# Reading an antibody interface with KhpA

The target is the bacterial RNA-binding protein KhpA: MSDDVVEGVADELDDDEAPAPTAEDVLAYLVESLVDDPDSVEIDSVEGRRGVSLEVRVAAGDMGRVIGRRGRMANAIRTVVRAAAVKDGVATDVDFVD

The starting binder is an antibody Fv: VH: QVQLQESGPGLVKPSETLSLTCTVSGFSVSNSFWHWVRQAPGKGLEWLGVIDFEGDPTYNTPFTSRLTISVDTSKNQFSLKLSSVTAADTAVYYCARMYMTYFAHWGQGTLVTVSS VL: EIVLTQSPDFQSVTPKEKVTITCRASQSIYSDLHWYQQKPDQSPKLLIKHASTLQSGIPSRFSGSGSGTDFTLTINSLEAEDAATYYCQQGDYTLSTFGQGTKLEIK

The site combines a helical surface around Ile67, Ala74 and Arg78, a basic loop carrying Arg69 and Arg70, and a terminal stretch where Asp93, Asp95 and Asp98 lie among hydrophobic residues.

Binder residues carry H: or L: for the heavy or light chain, target residues have no prefix, and numbering is sequential along each chain. Each variant is built from, and compared with, the best design so far, called the incumbent. All structures and binding effects here come from computation rather than experiment.

## The charged rim and the CDR-H3 contact patch

What happens when H:D56E and L:D32N alter the aspartates that form salt bridges, the first with Arg69 and the second with Arg78 and Arg82?

Prediction: Computed affinity decreases sharply, and no reliable complex emerges. Glutamate may misplace one charge, while asparagine removes the other, but their effects cannot be separated.

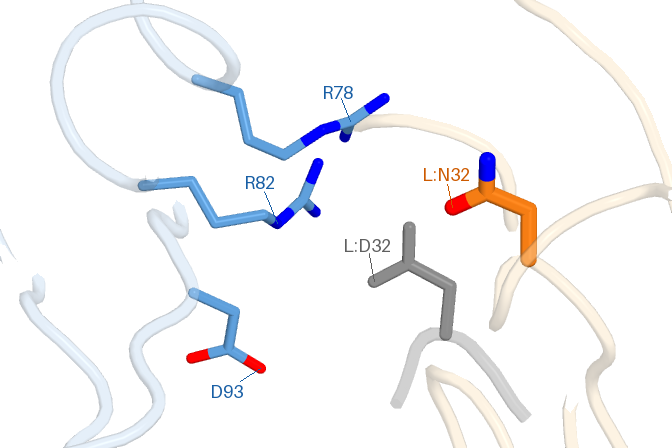
L:D32N beside Arg78, Arg82 and Asp93, with the old side chain gray, the new one orange and target residues blue. Dashes in these pictures mark polar contacts in a single prediction; only those that persist from model to model count as bonds in the text.

H:Asn31 only grazes Ala60 and Met63. What does H:N31L do?

Prediction: It is predicted to weaken binding greatly, leaving the binder's placement uncertain. Such light contacts do not explain so large a loss.

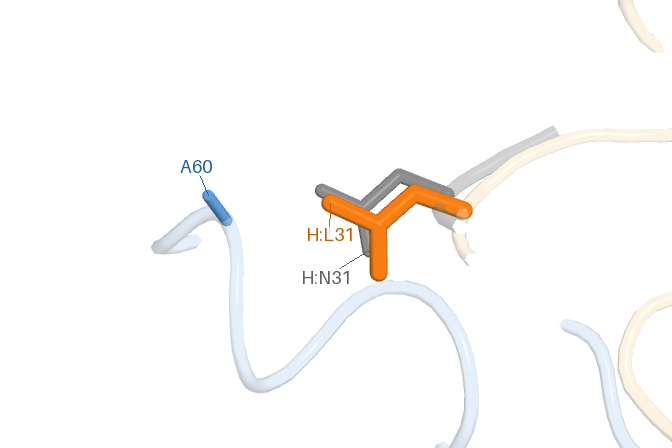
H:N31L next to the target's Ala60.

H:Met100 rests against Ala74, Arg78, Asp95 and Phe96. How does H:M100W fare?

Prediction: The variant is inferior by the score. Its contacts cannot be assigned, but a rigid indole may fit this patch less easily than flexible methionine.

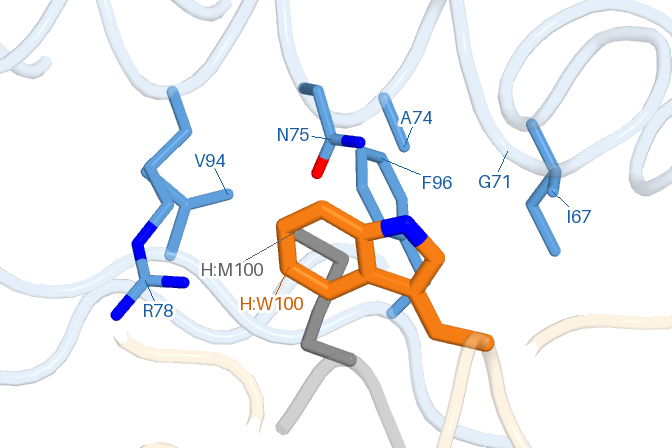
H:M100W among the target's Ala74, Arg78 and Phe96.

What if H:M100Y changes that same patch while H:N31M replaces the asparagine near Ala60?

Prediction: Modelled affinity decreases steeply, with no dependable binding geometry. Both substitutions echo earlier losses, an aromatic at H:100 and a hydrophobe at H:31, so either could contribute.

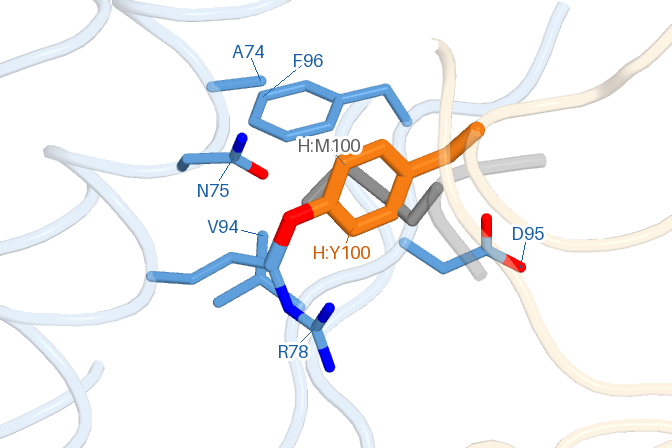
H:M100Y with the target's Ala74, Arg78, Asp95 and Phe96.

## Around Arg70 and the neighboring helix

H:Thr58 hydrogen-bonds to Arg70, and L:Tyr30 lies against Arg82. What follows from H:T58N with L:Y30Q?

Prediction: The pair is far inferior by the score and yields no trustworthy structure. Asparagine may not reproduce threonine's hydrogen-bond geometry, although neither substitution is tested alone.

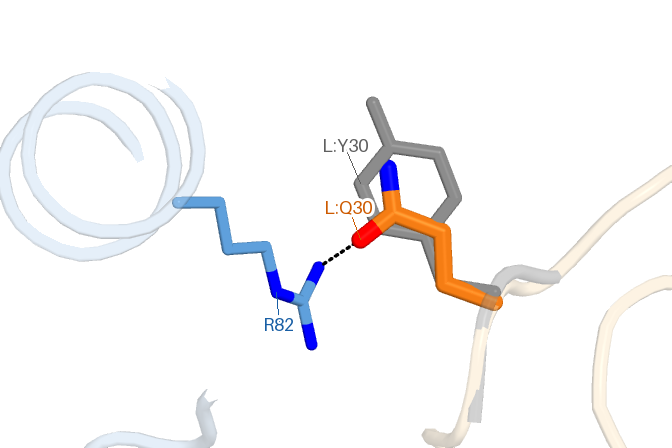
L:Y30Q beside the target's Arg82.

H:Asp52 makes a hydrogen bond to the backbone of Arg70. How does the interface respond to H:D52Y?

Prediction: Expected affinity decreases greatly, and the complex is unresolved. A backbone bond needs precise spacing, which the much larger tyrosine probably cannot preserve.

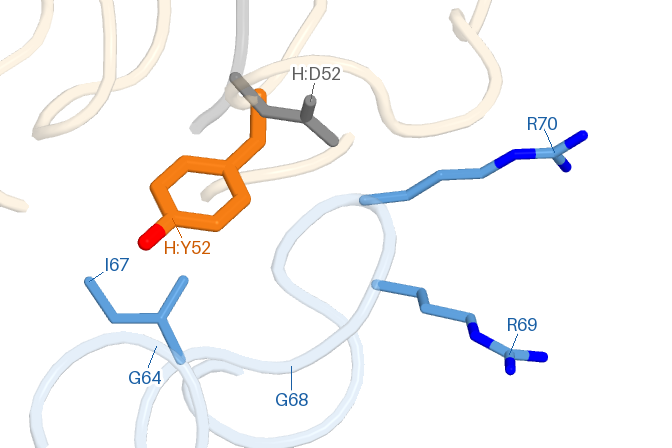
H:D52Y near the target's Ile67, Gly68, Arg69 and Arg70.

H:M100E puts an acid in the patch by Arg78 and Asp95, while L:Y93I replaces a ring touching Ile67, Gly71 and Ala74. What is their joint effect?

Prediction: They are predicted to weaken binding severely, and no clear arrangement emerges. Repulsion from Asp95, the cost of burying a charge or loss of the ring could each play a part.

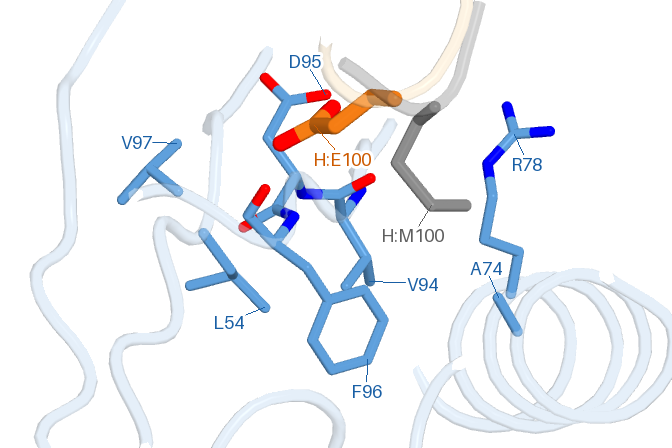
H:M100E, overlaid on the incumbent's pose, near the target's Arg78, Asp95 and Phe96.

H:Met100 and H:Tyr102 both contact Asp95. What if H:M100S and H:Y102A shrink them together?

Prediction: Computed affinity is essentially unchanged, and the incumbent stays. H:Ser100 just brushes Asp95, and H:Ala102 has no lasting contact. The hydrogen bonds from H:Thr58 to Arg70 and H:Tyr99 to Asp98 disappear, but L:Asp92 and L:Tyr93 engage Asn75, and L:Tyr93 also meets Arg78. These light-chain gains may offset the losses.

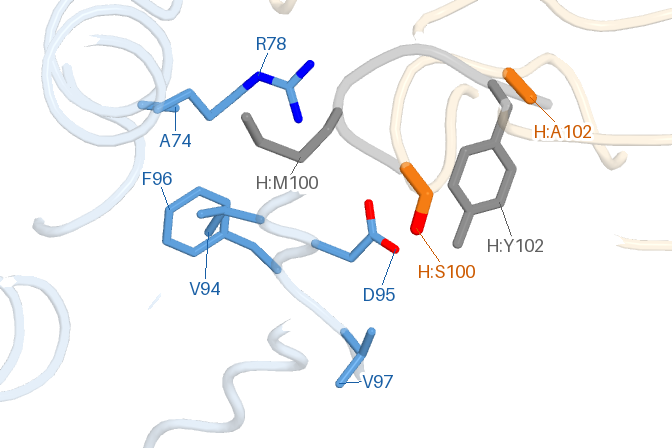
H:M100S and H:Y102A with the target's Arg78, Asp95 and Phe96.

L:Tyr93 covers Ile67, Gly71 and Ala74, and L:Thr94 touches Arg70. How does shifting the aromatic position through L:Y93T and L:T94W turn out?

Prediction: The result is inferior by the score, with no reliable pose to inspect. A ring one position along may be unable to cover the surface that tyrosine leaves.

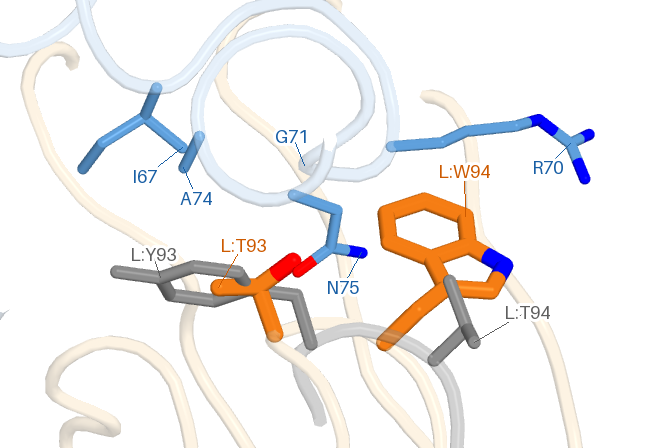
L:Y93T and L:T94W by the target's Ile67, Arg70, Gly71 and Ala74.

H:Phe33 leans on Ile67 and Arg70, and L:Tyr30 on Arg82. What comes of removing both rings with H:F33S and L:Y30G?

Prediction: Modelled affinity increases, and this variant becomes the incumbent. Neither new residue holds a steady target contact. Elsewhere, H:Asn31 and H:Tyr99 gain hydrogen bonds to the backbones of Ala60 and Asp98, respectively, and H:Met100 reaches Asn75, while L:Lys49 loses its salt bridge to Asp95. Less bulk may let the loops settle differently, though neither substitution can take the credit alone.

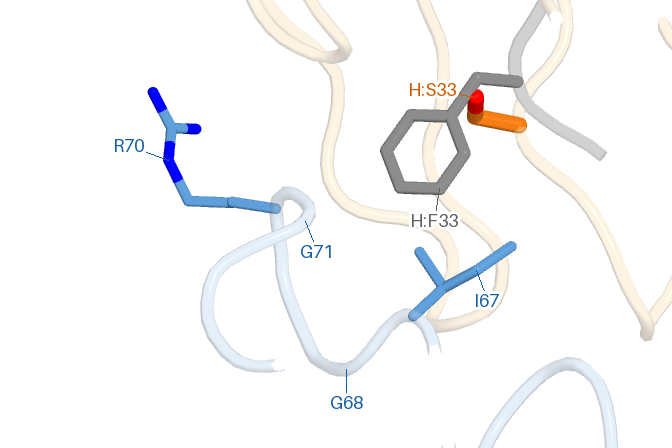
H:F33S near the target's Ile67, Gly68, Arg70 and Gly71.

## From Ala60 to the target's tail

H:Asn31 now touches Ala60 and bonds to its backbone, as H:Asp52 bonds to that of Arg70. What do H:N31W and H:D52Q bring?

Prediction: A large decrease in computed affinity follows, and the binding mode is uncertain. Both replacements are longer, so they plausibly disrupt these short-range bonds.

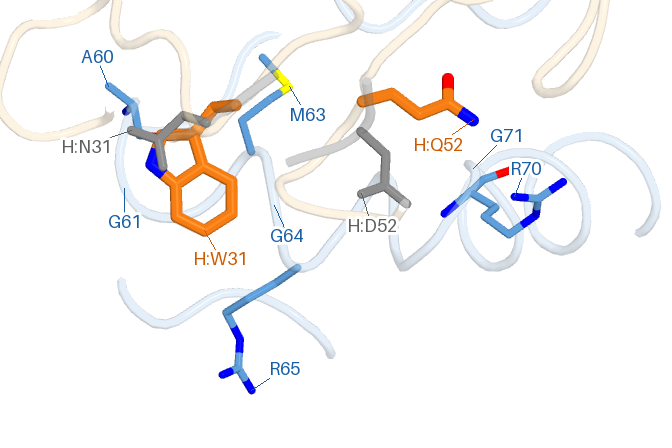
H:N31W and H:D52Q, overlaid on the incumbent's pose, with the target's Ala60, Met63 and Arg70.

H:Tyr99 lies against Val97 and Asp98 and hydrogen-bonds to the latter. What is the effect of H:Y99M?

Prediction: This substitution is predicted to strengthen binding and is carried forward. H:Met99 keeps the packing without the hydrogen bonds. Asp95 gains a hydrogen bond from H:Tyr102 and regains L:Lys49, which leaves Glu55. L:Tyr93 reaches Arg70, while H:His105 loses a bond to Asp98 and H:Met100 parts from Asn75. A flexible nonpolar chain may suit the tail while letting its neighbors engage Asp95.

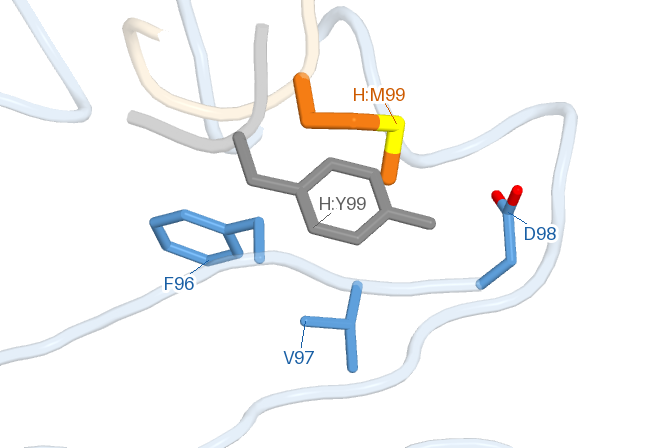
H:Y99M against the target's Phe96, Val97 and Asp98.

H:Phe53 spans Met63, Gly64 and Ile67. What happens if H:F53L is combined with H:M99Q, at the contact with Val97 and Asp98?

Prediction: By the score, the variant is far inferior. H:Leu53 touches Ile67 and Gly68 but leaves Met63 and Gly64, and H:Gln99 trades its packing for a hydrogen bond to the Phe96 backbone. The new bond and a few contacts gained elsewhere apparently fail to repay the packing lost at one or both positions.

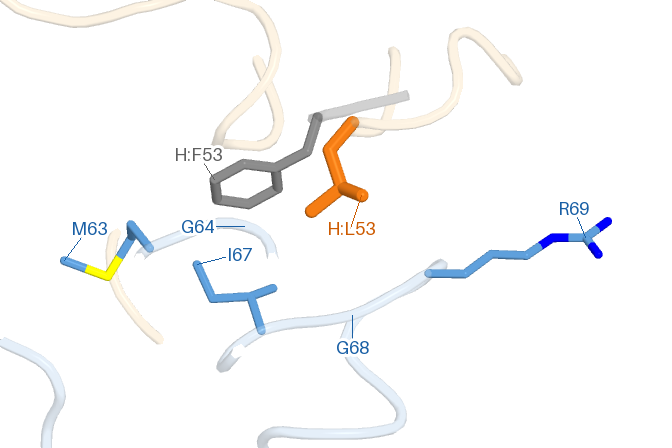
H:F53L over the target's Met63, Gly64, Ile67 and Gly68.

H:N31G removes the side chain beside Ala60, and H:M99R puts a positive charge where methionine meets Val97 and Asp98. Which way does the balance tip?

Prediction: Expected affinity decreases sharply. With no credible pose, there is no evidence of a new salt bridge to Asp98. Glycine may loosen its loop, or arginine may suit the nonpolar contact poorly.

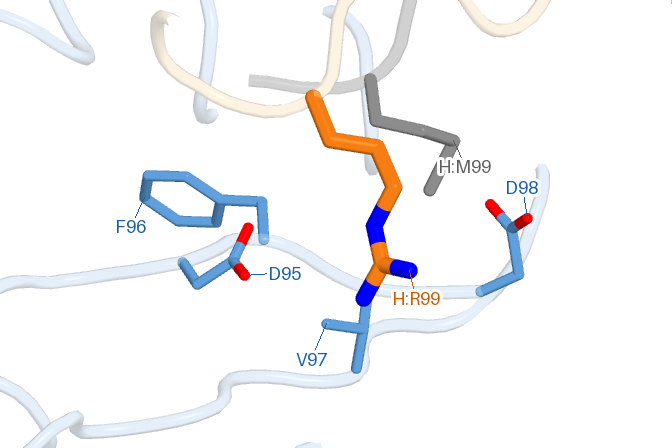
H:M99R alongside the target's Asp95, Phe96, Val97 and Asp98.

## Facing Arg69 and Arg78

H:Glu54 makes only glancing contact with Arg69 in the incumbent. What does reversing its charge with H:E54K do?

Prediction: It is predicted to weaken binding greatly, and no convincing complex forms in the model. Charges act beyond touching distance, so repulsion from Arg69 and Arg70 is a likely cause.

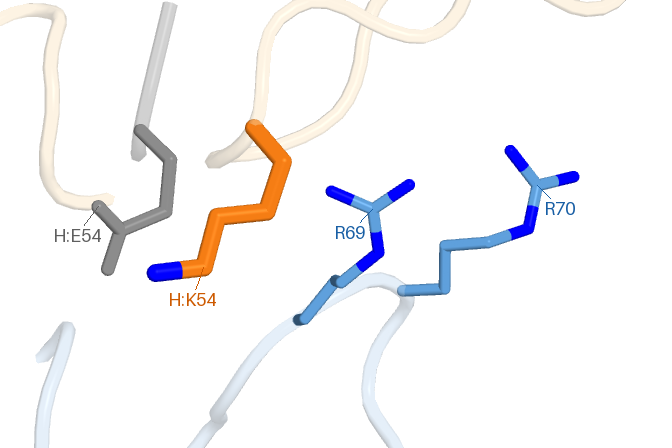
H:E54K facing the target's Arg69 and Arg70.

L:Asp32 pairs with Arg78 but sits near the like-charged Asp93, while L:Tyr93 contacts Ile67, Arg70 and Gly71. How do L:D32L and L:Y93W compare?

Prediction: Together they are far inferior by the score. L:Leu32 scarcely reaches Arg78, and L:Trp93 keeps Ile67 and Arg70 but loses Gly71. Losing the salt bridge probably outweighs any relief from Asp93, though tryptophan may add to the cost.

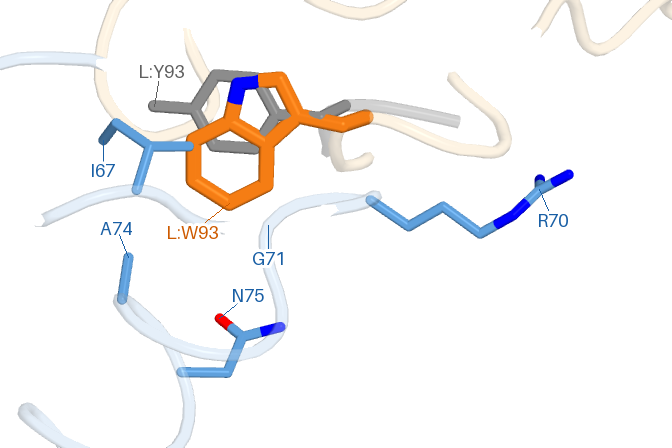
L:Y93W beside the target's Ile67, Arg70 and Gly71.

## The whole interface

The best design carries H:F33S, H:Y99M and L:Y30G: VH: QVQLQESGPGLVKPSETLSLTCTVSGFSVSNSSWHWVRQAPGKGLEWLGVIDFEGDPTYNTPFTSRLTISVDTSKNQFSLKLSSVTAADTAVYYCARMMMTYFAHWGQGTLVTVSS VL: EIVLTQSPDFQSVTPKEKVTITCRASQSIGSDLHWYQQKPDQSPKLLIKHASTLQSGIPSRFSGSGSGTDFTLTINSLEAEDAATYYCQQGDYTLSTFGQGTKLEIK

Its predicted affinity is far higher than that of the starting design, and its interface is modelled with moderate confidence.

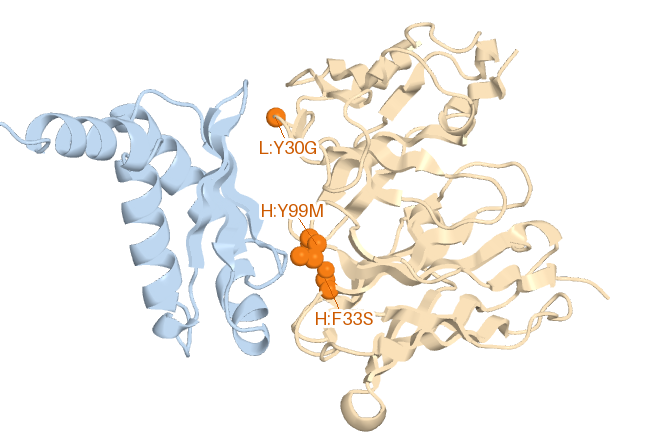
The final complex, with the target pale blue, the binder pale orange and the side chains changed from the start as orange spheres.

The predictions favor complementary charges: acids at H:54 and H:56 near Arg69 and at L:32 against Arg78, with H:Arg97 and L:Lys49 meeting Asp98 and Asp95. They also favor keeping the compact polar residues H:Asn31, H:Asp52 and, less certainly, H:Thr58. On the light-chain side, L:Ser31, L:His50 and L:Ser52 hydrogen-bond to Arg50.

Packing comes largely from the rings of H:Phe53 and L:Tyr93 around Ile67, whose importance is inferred only from paired substitutions, and from flexible methionines at H:99 and H:100. Small residues at H:33 and L:30 are favored as a pair. The predictions argue against aromatics at H:52 or H:100, hydrophobes at H:31 and a positive charge at H:54, and more tentatively against glutamine or arginine at H:99.